Mutating a nanobody against a Macrococcus DUF4825 protein

The target is a DUF4825 domain-containing protein from Macrococcus, possibly just one domain of it. Its site spans helices, strands and neighbouring loops, mixing charged side chains with hydrophobic ones.

Target sequence: MKIGGPPVNKLLIAITILLLSACGQQKVDNVDSLWKHKTEYVGDNSKVINILSEAGAKDIGDYKIKIESDKKPYGLKVNYENVKDMDPEQLEKLAAVTMGLVGNLERMQINADGKDYDYTIDEINKKFNKDVKDLSKDKQKLKSFLEK

Starting nanobody: EVQLVESGGGLVQPGGSLRLSCAASGFTLSSYDMSWVRQAPGKGLEWIGRILHTGNLHYNPSLKSLVTISRDNSKNTLYLQMNSLRAEDTATYYCARADYVITDDGEIILGVMVYWGQGTTVTVSS

Every structure and every effect on binding described here is predicted by computation, not measured. Residues are numbered sequentially along each chain, without an antibody numbering scheme. All mutations are in the nanobody, whose binding loops are CDR1, CDR2 and CDR3. Each variant is made from, and compared with, the best design so far, called the parent sequence.

1. What happens on mutating Tyr100 to Asn in CDR3? Predicted affinity decreases sharply. The tyrosine lies against the target's Asn45 and Ile49, whereas the variant cannot be placed reliably on the target. A small polar amide probably cannot cover this helical patch as a ring does.

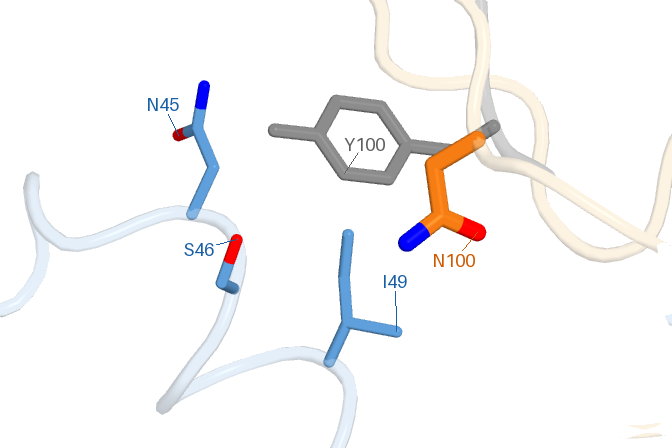
Tyr100 to Asn, with the old side chain gray, the new one orange, and target residues Asn45, Ser46 and Ile49 blue. These views use one predicted model apiece and draw its polar contacts as dashes; the text goes by what most predictions agree on, which may be fewer bonds.

2. How does Ile108 to Thr, also in CDR3, fare? It ranks far worse. Isoleucine touches the target's Asn45 and Ile65 and pairs with the Ile65 backbone; with threonine, no dependable complex emerges. Either residue can form backbone hydrogen bonds, so lost hydrophobic surface is the likelier cause.

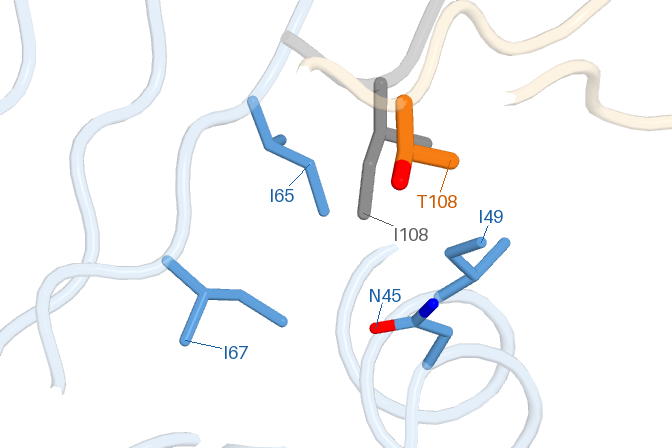
Ile108 to Thr beside target Asn45, Ile49, Ile65 and Ile67.

3. What does Val101 to Ile do in CDR3? Predicted affinity is essentially unchanged, and the parent sequence stays. Valine has no consistent partner, and isoleucine only grazes the target's Leu11 as the nanobody shifts. The extra carbon seems to find little to do.

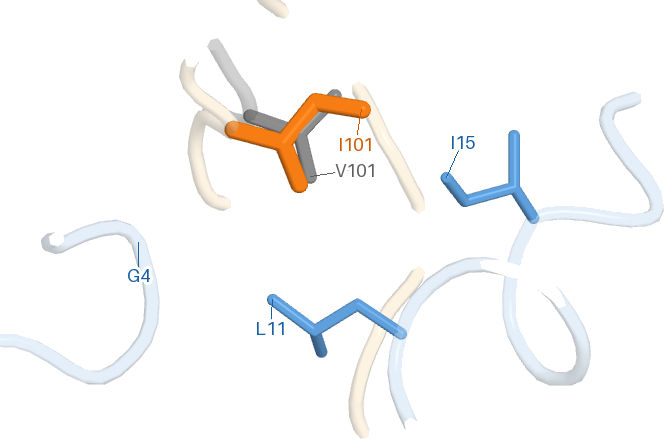
Val101 to Ile with target Gly4, Leu11 and Ile15.

4. Where does Leu110 to Val, in the same loop, rank? It ranks better and becomes the parent sequence. Valine keeps leucine's contacts with the target's Ile49 and Tyr63 and adds backbone hydrogen bonds with target Lys58 and Tyr63. The shorter side chain may let the loop approach the strand more closely. As the nanobody shifts, its Asp33 loses a salt bridge to target Lys58, and its Arg50 settles against that lysine despite their like charges.

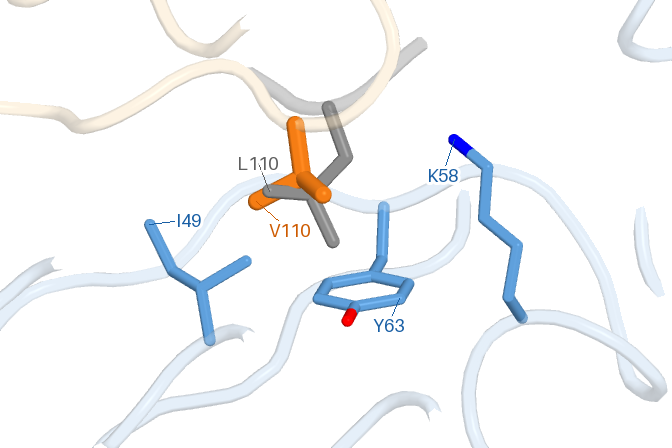
Leu110 to Val among target Ile49, Lys58 and Tyr63.

5. What follows from combining Leu57 to Thr and His58 to Gln in CDR2 with Val101 to Ile in CDR3? The variant scores below the parent sequence. His58 rests on the target's Asp59 and hydrogen-bonds to it, while glutamine merely brushes that residue and neighbouring Lys58. The nanobody's Asn56 also loses its bond to Asp59. Thr57 gives up faint contacts with target Cys23 and Gln26, and Ile101 has no lasting partner. A looser hold on Asp59 is a plausible cause, though no mutation is isolated.

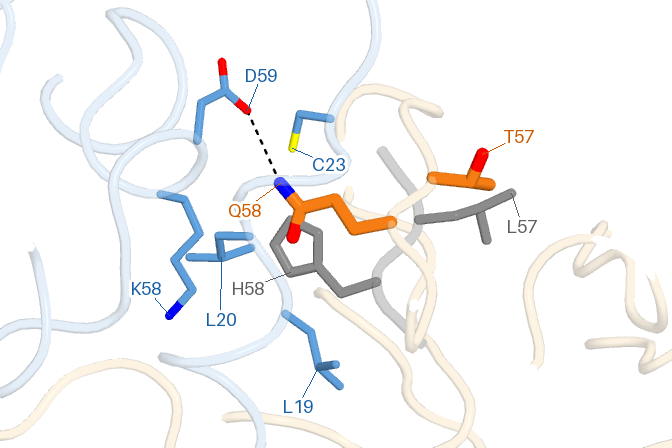
His58 to Gln and Leu57 to Thr near target Cys23, Lys58 and Asp59.

6. How do Ser31 to Asp and Asp33 to Glu in CDR1 fare alongside Leu57 to Thr in CDR2? Predicted affinity increases, and all three are carried forward. Asp31 forms a salt bridge with the target's Lys36, where serine had no regular contact, although it also nears the negative target Glu54. Glu33, one carbon longer than aspartate, restores the bridge to target Lys58. Thr57 again drops leucine's faint contacts. The nanobody shifts, bringing its Leu52 and Thr54 onto target Asp59, while its His53 and His58 lose hydrogen bonds to Glu54 and Asp59 respectively. The new charge pairs may explain the gain, but the credit belongs to the set.

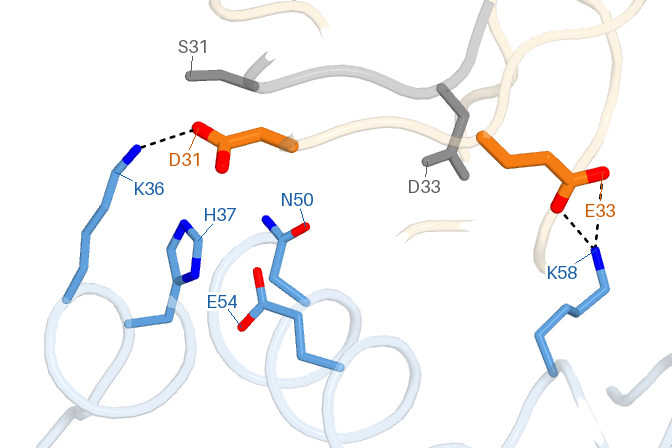
Ser31 to Asp and Asp33 to Glu with target Lys36, Glu54 and Lys58.

7. What is the effect of Arg50 to Tyr in CDR2? The modelled interface deteriorates greatly. Arginine forms a salt bridge with the target's Asp62, whereas tyrosine only skims target Lys58, and the nanobody's Leu52 and Thr54 lose contacts with target Asp59. The bridge apparently outweighs any repulsion between arginine and the nearby lysine.

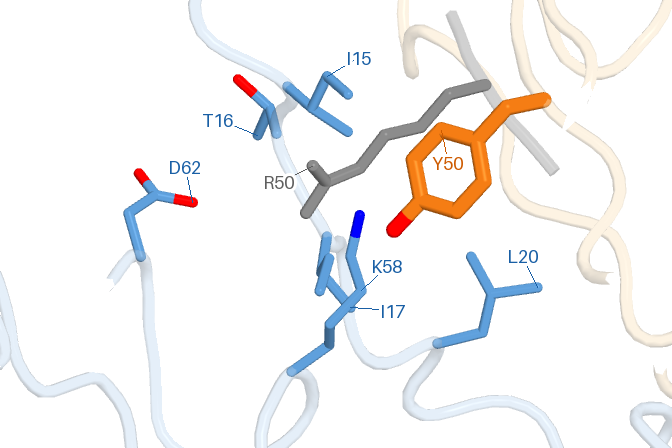
Arg50 to Tyr with target residues including Ile17, Lys58 and Asp62.

8. What if Arg50 to Tyr comes with His53 to Thr in CDR2 and Tyr100 to Asn in CDR3? This variant ranks far worse. The nanobody sits differently, with Tyr50 against the target's Lys58 and no bridge to target Asp62. His53's hydrogen bond to target Asn50 and packing against Ser53 and Glu54 give way to glancing contacts, while Asn100 keeps target Ile49 but loses Asn45. Two of these mutations have already scored poorly alone, so the share due to Thr53 is unknown.

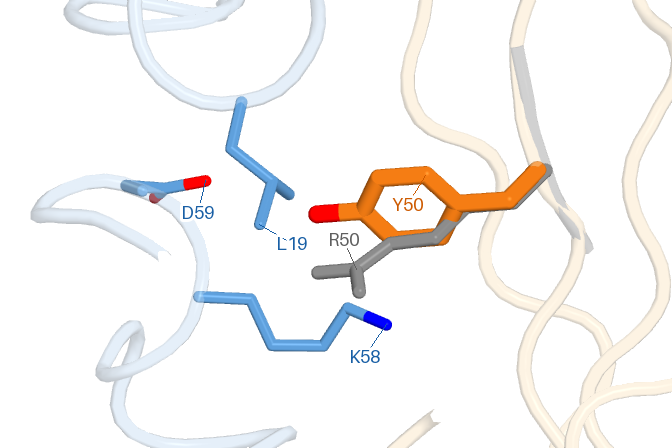
Arg50 to Tyr near target Leu19, Lys58 and Asp59.

9. How does CDR3 respond to Val110 to Trp? Predicted affinity is much lower. Valine nestles against the target's Ile49 and Tyr63 and pairs with the Tyr63 backbone, but the variant has no trustworthy placement. Since valine also outranks leucine, space here is probably tight.

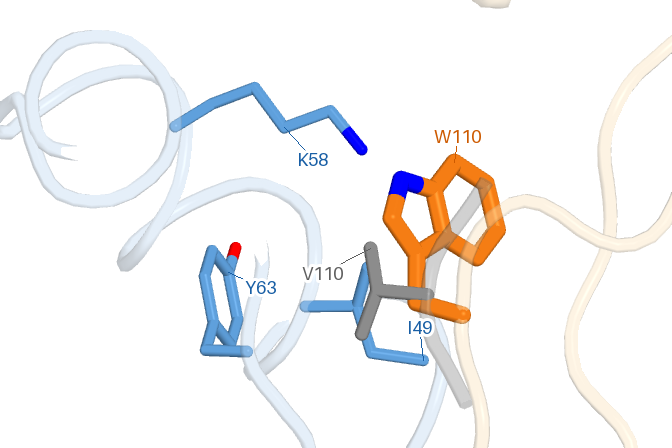
Val110 to Trp among target Ile49, Lys58 and Tyr63.

10. What comes of Thr28 to Asn and Glu33 to Leu in CDR1, plus Thr54 to Leu in CDR2? The variant scores far below the parent sequence, and its position on the target is uncertain. Thr28 has only a light contact with the target's Lys36, but Glu33 bridges to target Lys58 and Thr54 hydrogen-bonds to target Asp59. Leucine side chains can supply neither interaction, which may explain the combined result.

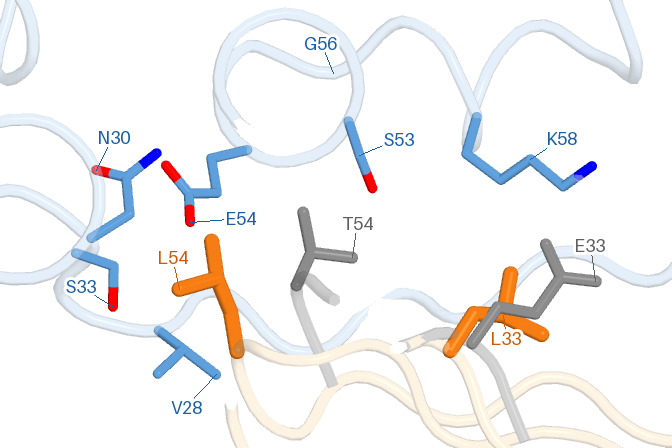
Thr54 to Leu and Glu33 to Leu near target Ser53, Glu54 and Lys58.

11. Where do Tyr100 to His, Asp105 to Glu and Tyr115 to Asn, all in CDR3, leave the design? Predicted affinity decreases. His100 keeps the target's Ile49 but loses its Asn45. Glu105 preserves the backbone hydrogen bond to target Lys66, and Asn115 just reaches target Lys2, where tyrosine had no stable contact. The nanobody shifts, exchanging several CDR2 contacts. The smaller ring at position 100 is a reasonable suspect, but it is not tested alone.

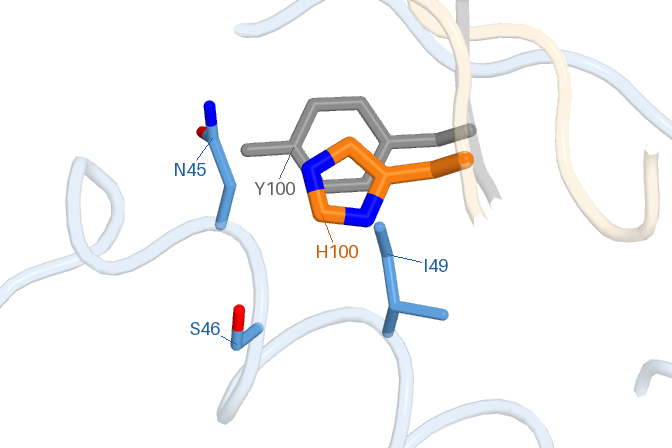
Tyr100 to His beside target Asn45, Ser46 and Ile49.

12. How does Tyr100 to Thr compare on its own? It ranks far worse. Threonine scarcely reaches the target's Ile49 and misses its Asn45, and in the shifted complex the nanobody's Asp31 loses its bridge to target Lys36. As with asparagine, the side chain seems too small to stand in for tyrosine.

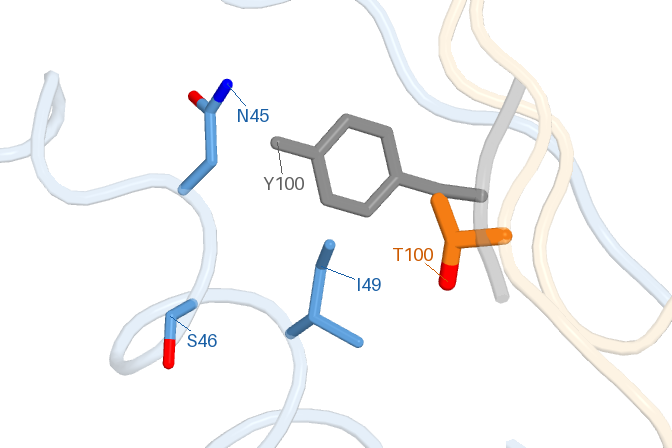
Tyr100 to Thr beside target Asn45, Ser46 and Ile49.

13. What does His58 to Gln do alone in CDR2? Predicted affinity is higher, and this becomes the parent sequence. Light contacts with the target's Ser21 and Lys58 become light contacts with its Lys58 and Asp59, while the nanobody shifts and its Asn56 stops packing against Asp59. These contacts do not explain the gain. Unlike in variant 5, however, histidine now has no hydrogen bond to lose, which may make it easier to replace.

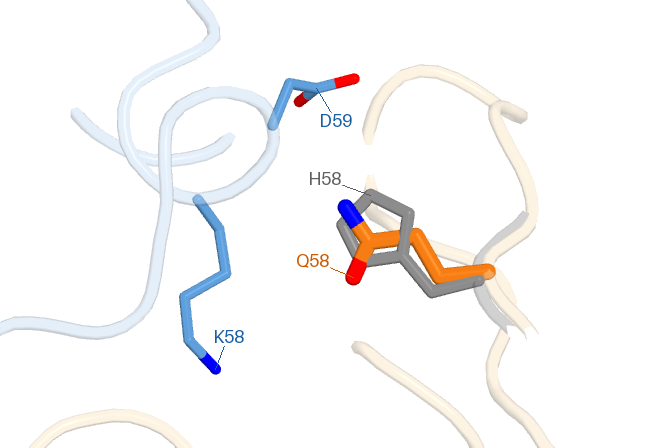
His58 to Gln next to target Lys58 and Asp59.

14. What results from Arg50 to Ala in CDR2? The modelled interface deteriorates severely. Alanine makes no sustained contact, so the bridge to the target's Asp62 disappears, and the nanobody's Leu52 and Thr54 again lose contacts with target Asp59. Similar results with large and small neutral residues suggest that arginine's charge and reach are what matter.

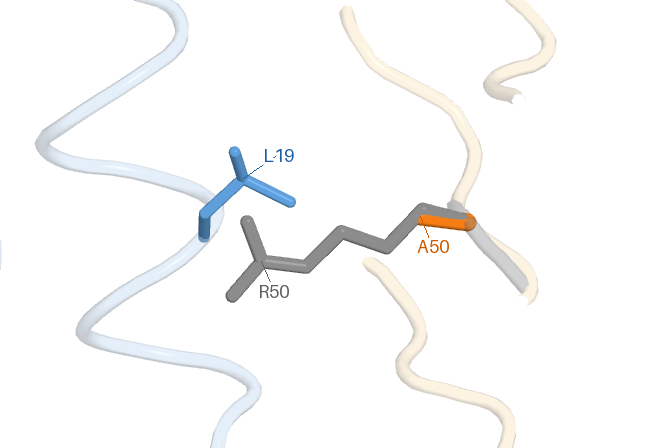
Arg50 to Ala with target Leu19.

15. How does Gly106 to Trp fare in CDR3? It scores about level with the parent sequence and is not kept. Glycine grazes the target's Lys66, and tryptophan, after a shift, only brushes that residue and adjacent Ile65. This position probably faces solvent, leaving room for bulk but little to grip.

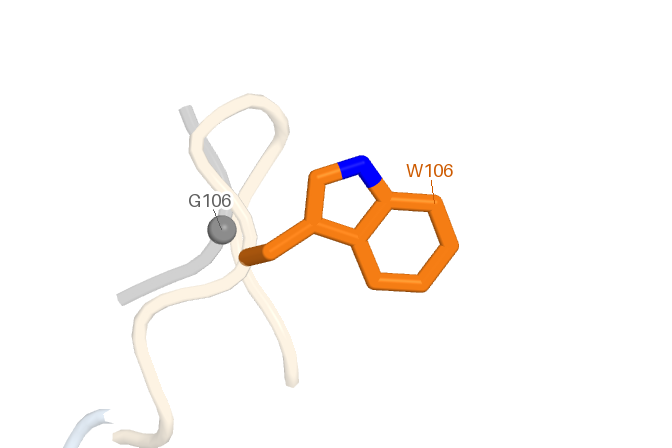
Gly106 to Trp, with no target residue close enough to be drawn.

The best design is variant 13, which ranks far better than the starting nanobody and has a confidently predicted interface. It carries Ser31 to Asp, Asp33 to Glu, Leu57 to Thr, His58 to Gln and Leu110 to Val.

Final sequence: EVQLVESGGGLVQPGGSLRLSCAASGFTLSDYEMSWVRQAPGKGLEWIGRILHTGNTQYNPSLKSLVTISRDNSKNTLYLQMNSLRAEDTATYYCARADYVITDDGEIIVGVMVYWGQGTTVTVSS

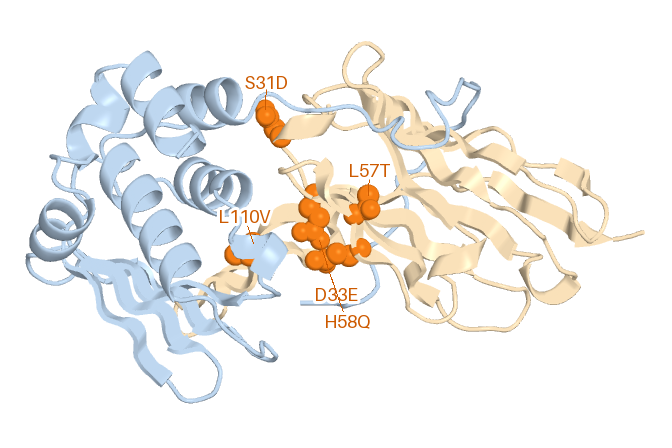
The final complex, with the target pale blue, the nanobody pale orange and the mutated side chains as orange spheres.

Against this target, the predictions favor a closely fitting CDR3: a large aromatic ring at position 100 over the target's Asn45 and Ile49, hydrophobic isoleucine at 108 against target Ile65, and compact valine at 110 against target Ile49 and Tyr63. The last two also pair with the backbone of the target's strand.

Around this core, they favor complementary charges. The clearest case is the binder's Arg50 opposite target Asp62; its Asp31 and Glu33, opposite target Lys36 and Lys58, are supported only as part of a group. Polar CDR2 residues add hydrogen bonds, from His53 to target Asn50 and from Thr54 and Asn56 to target Asp59, while the benefit of glutamine at 58 may depend on its surroundings.

The predictions argue against smaller side chains at binder position 100, a small polar one at 108, bulk at 110 and loss of the charge at 50. Enlarging position 101 or 106 is expected to gain little.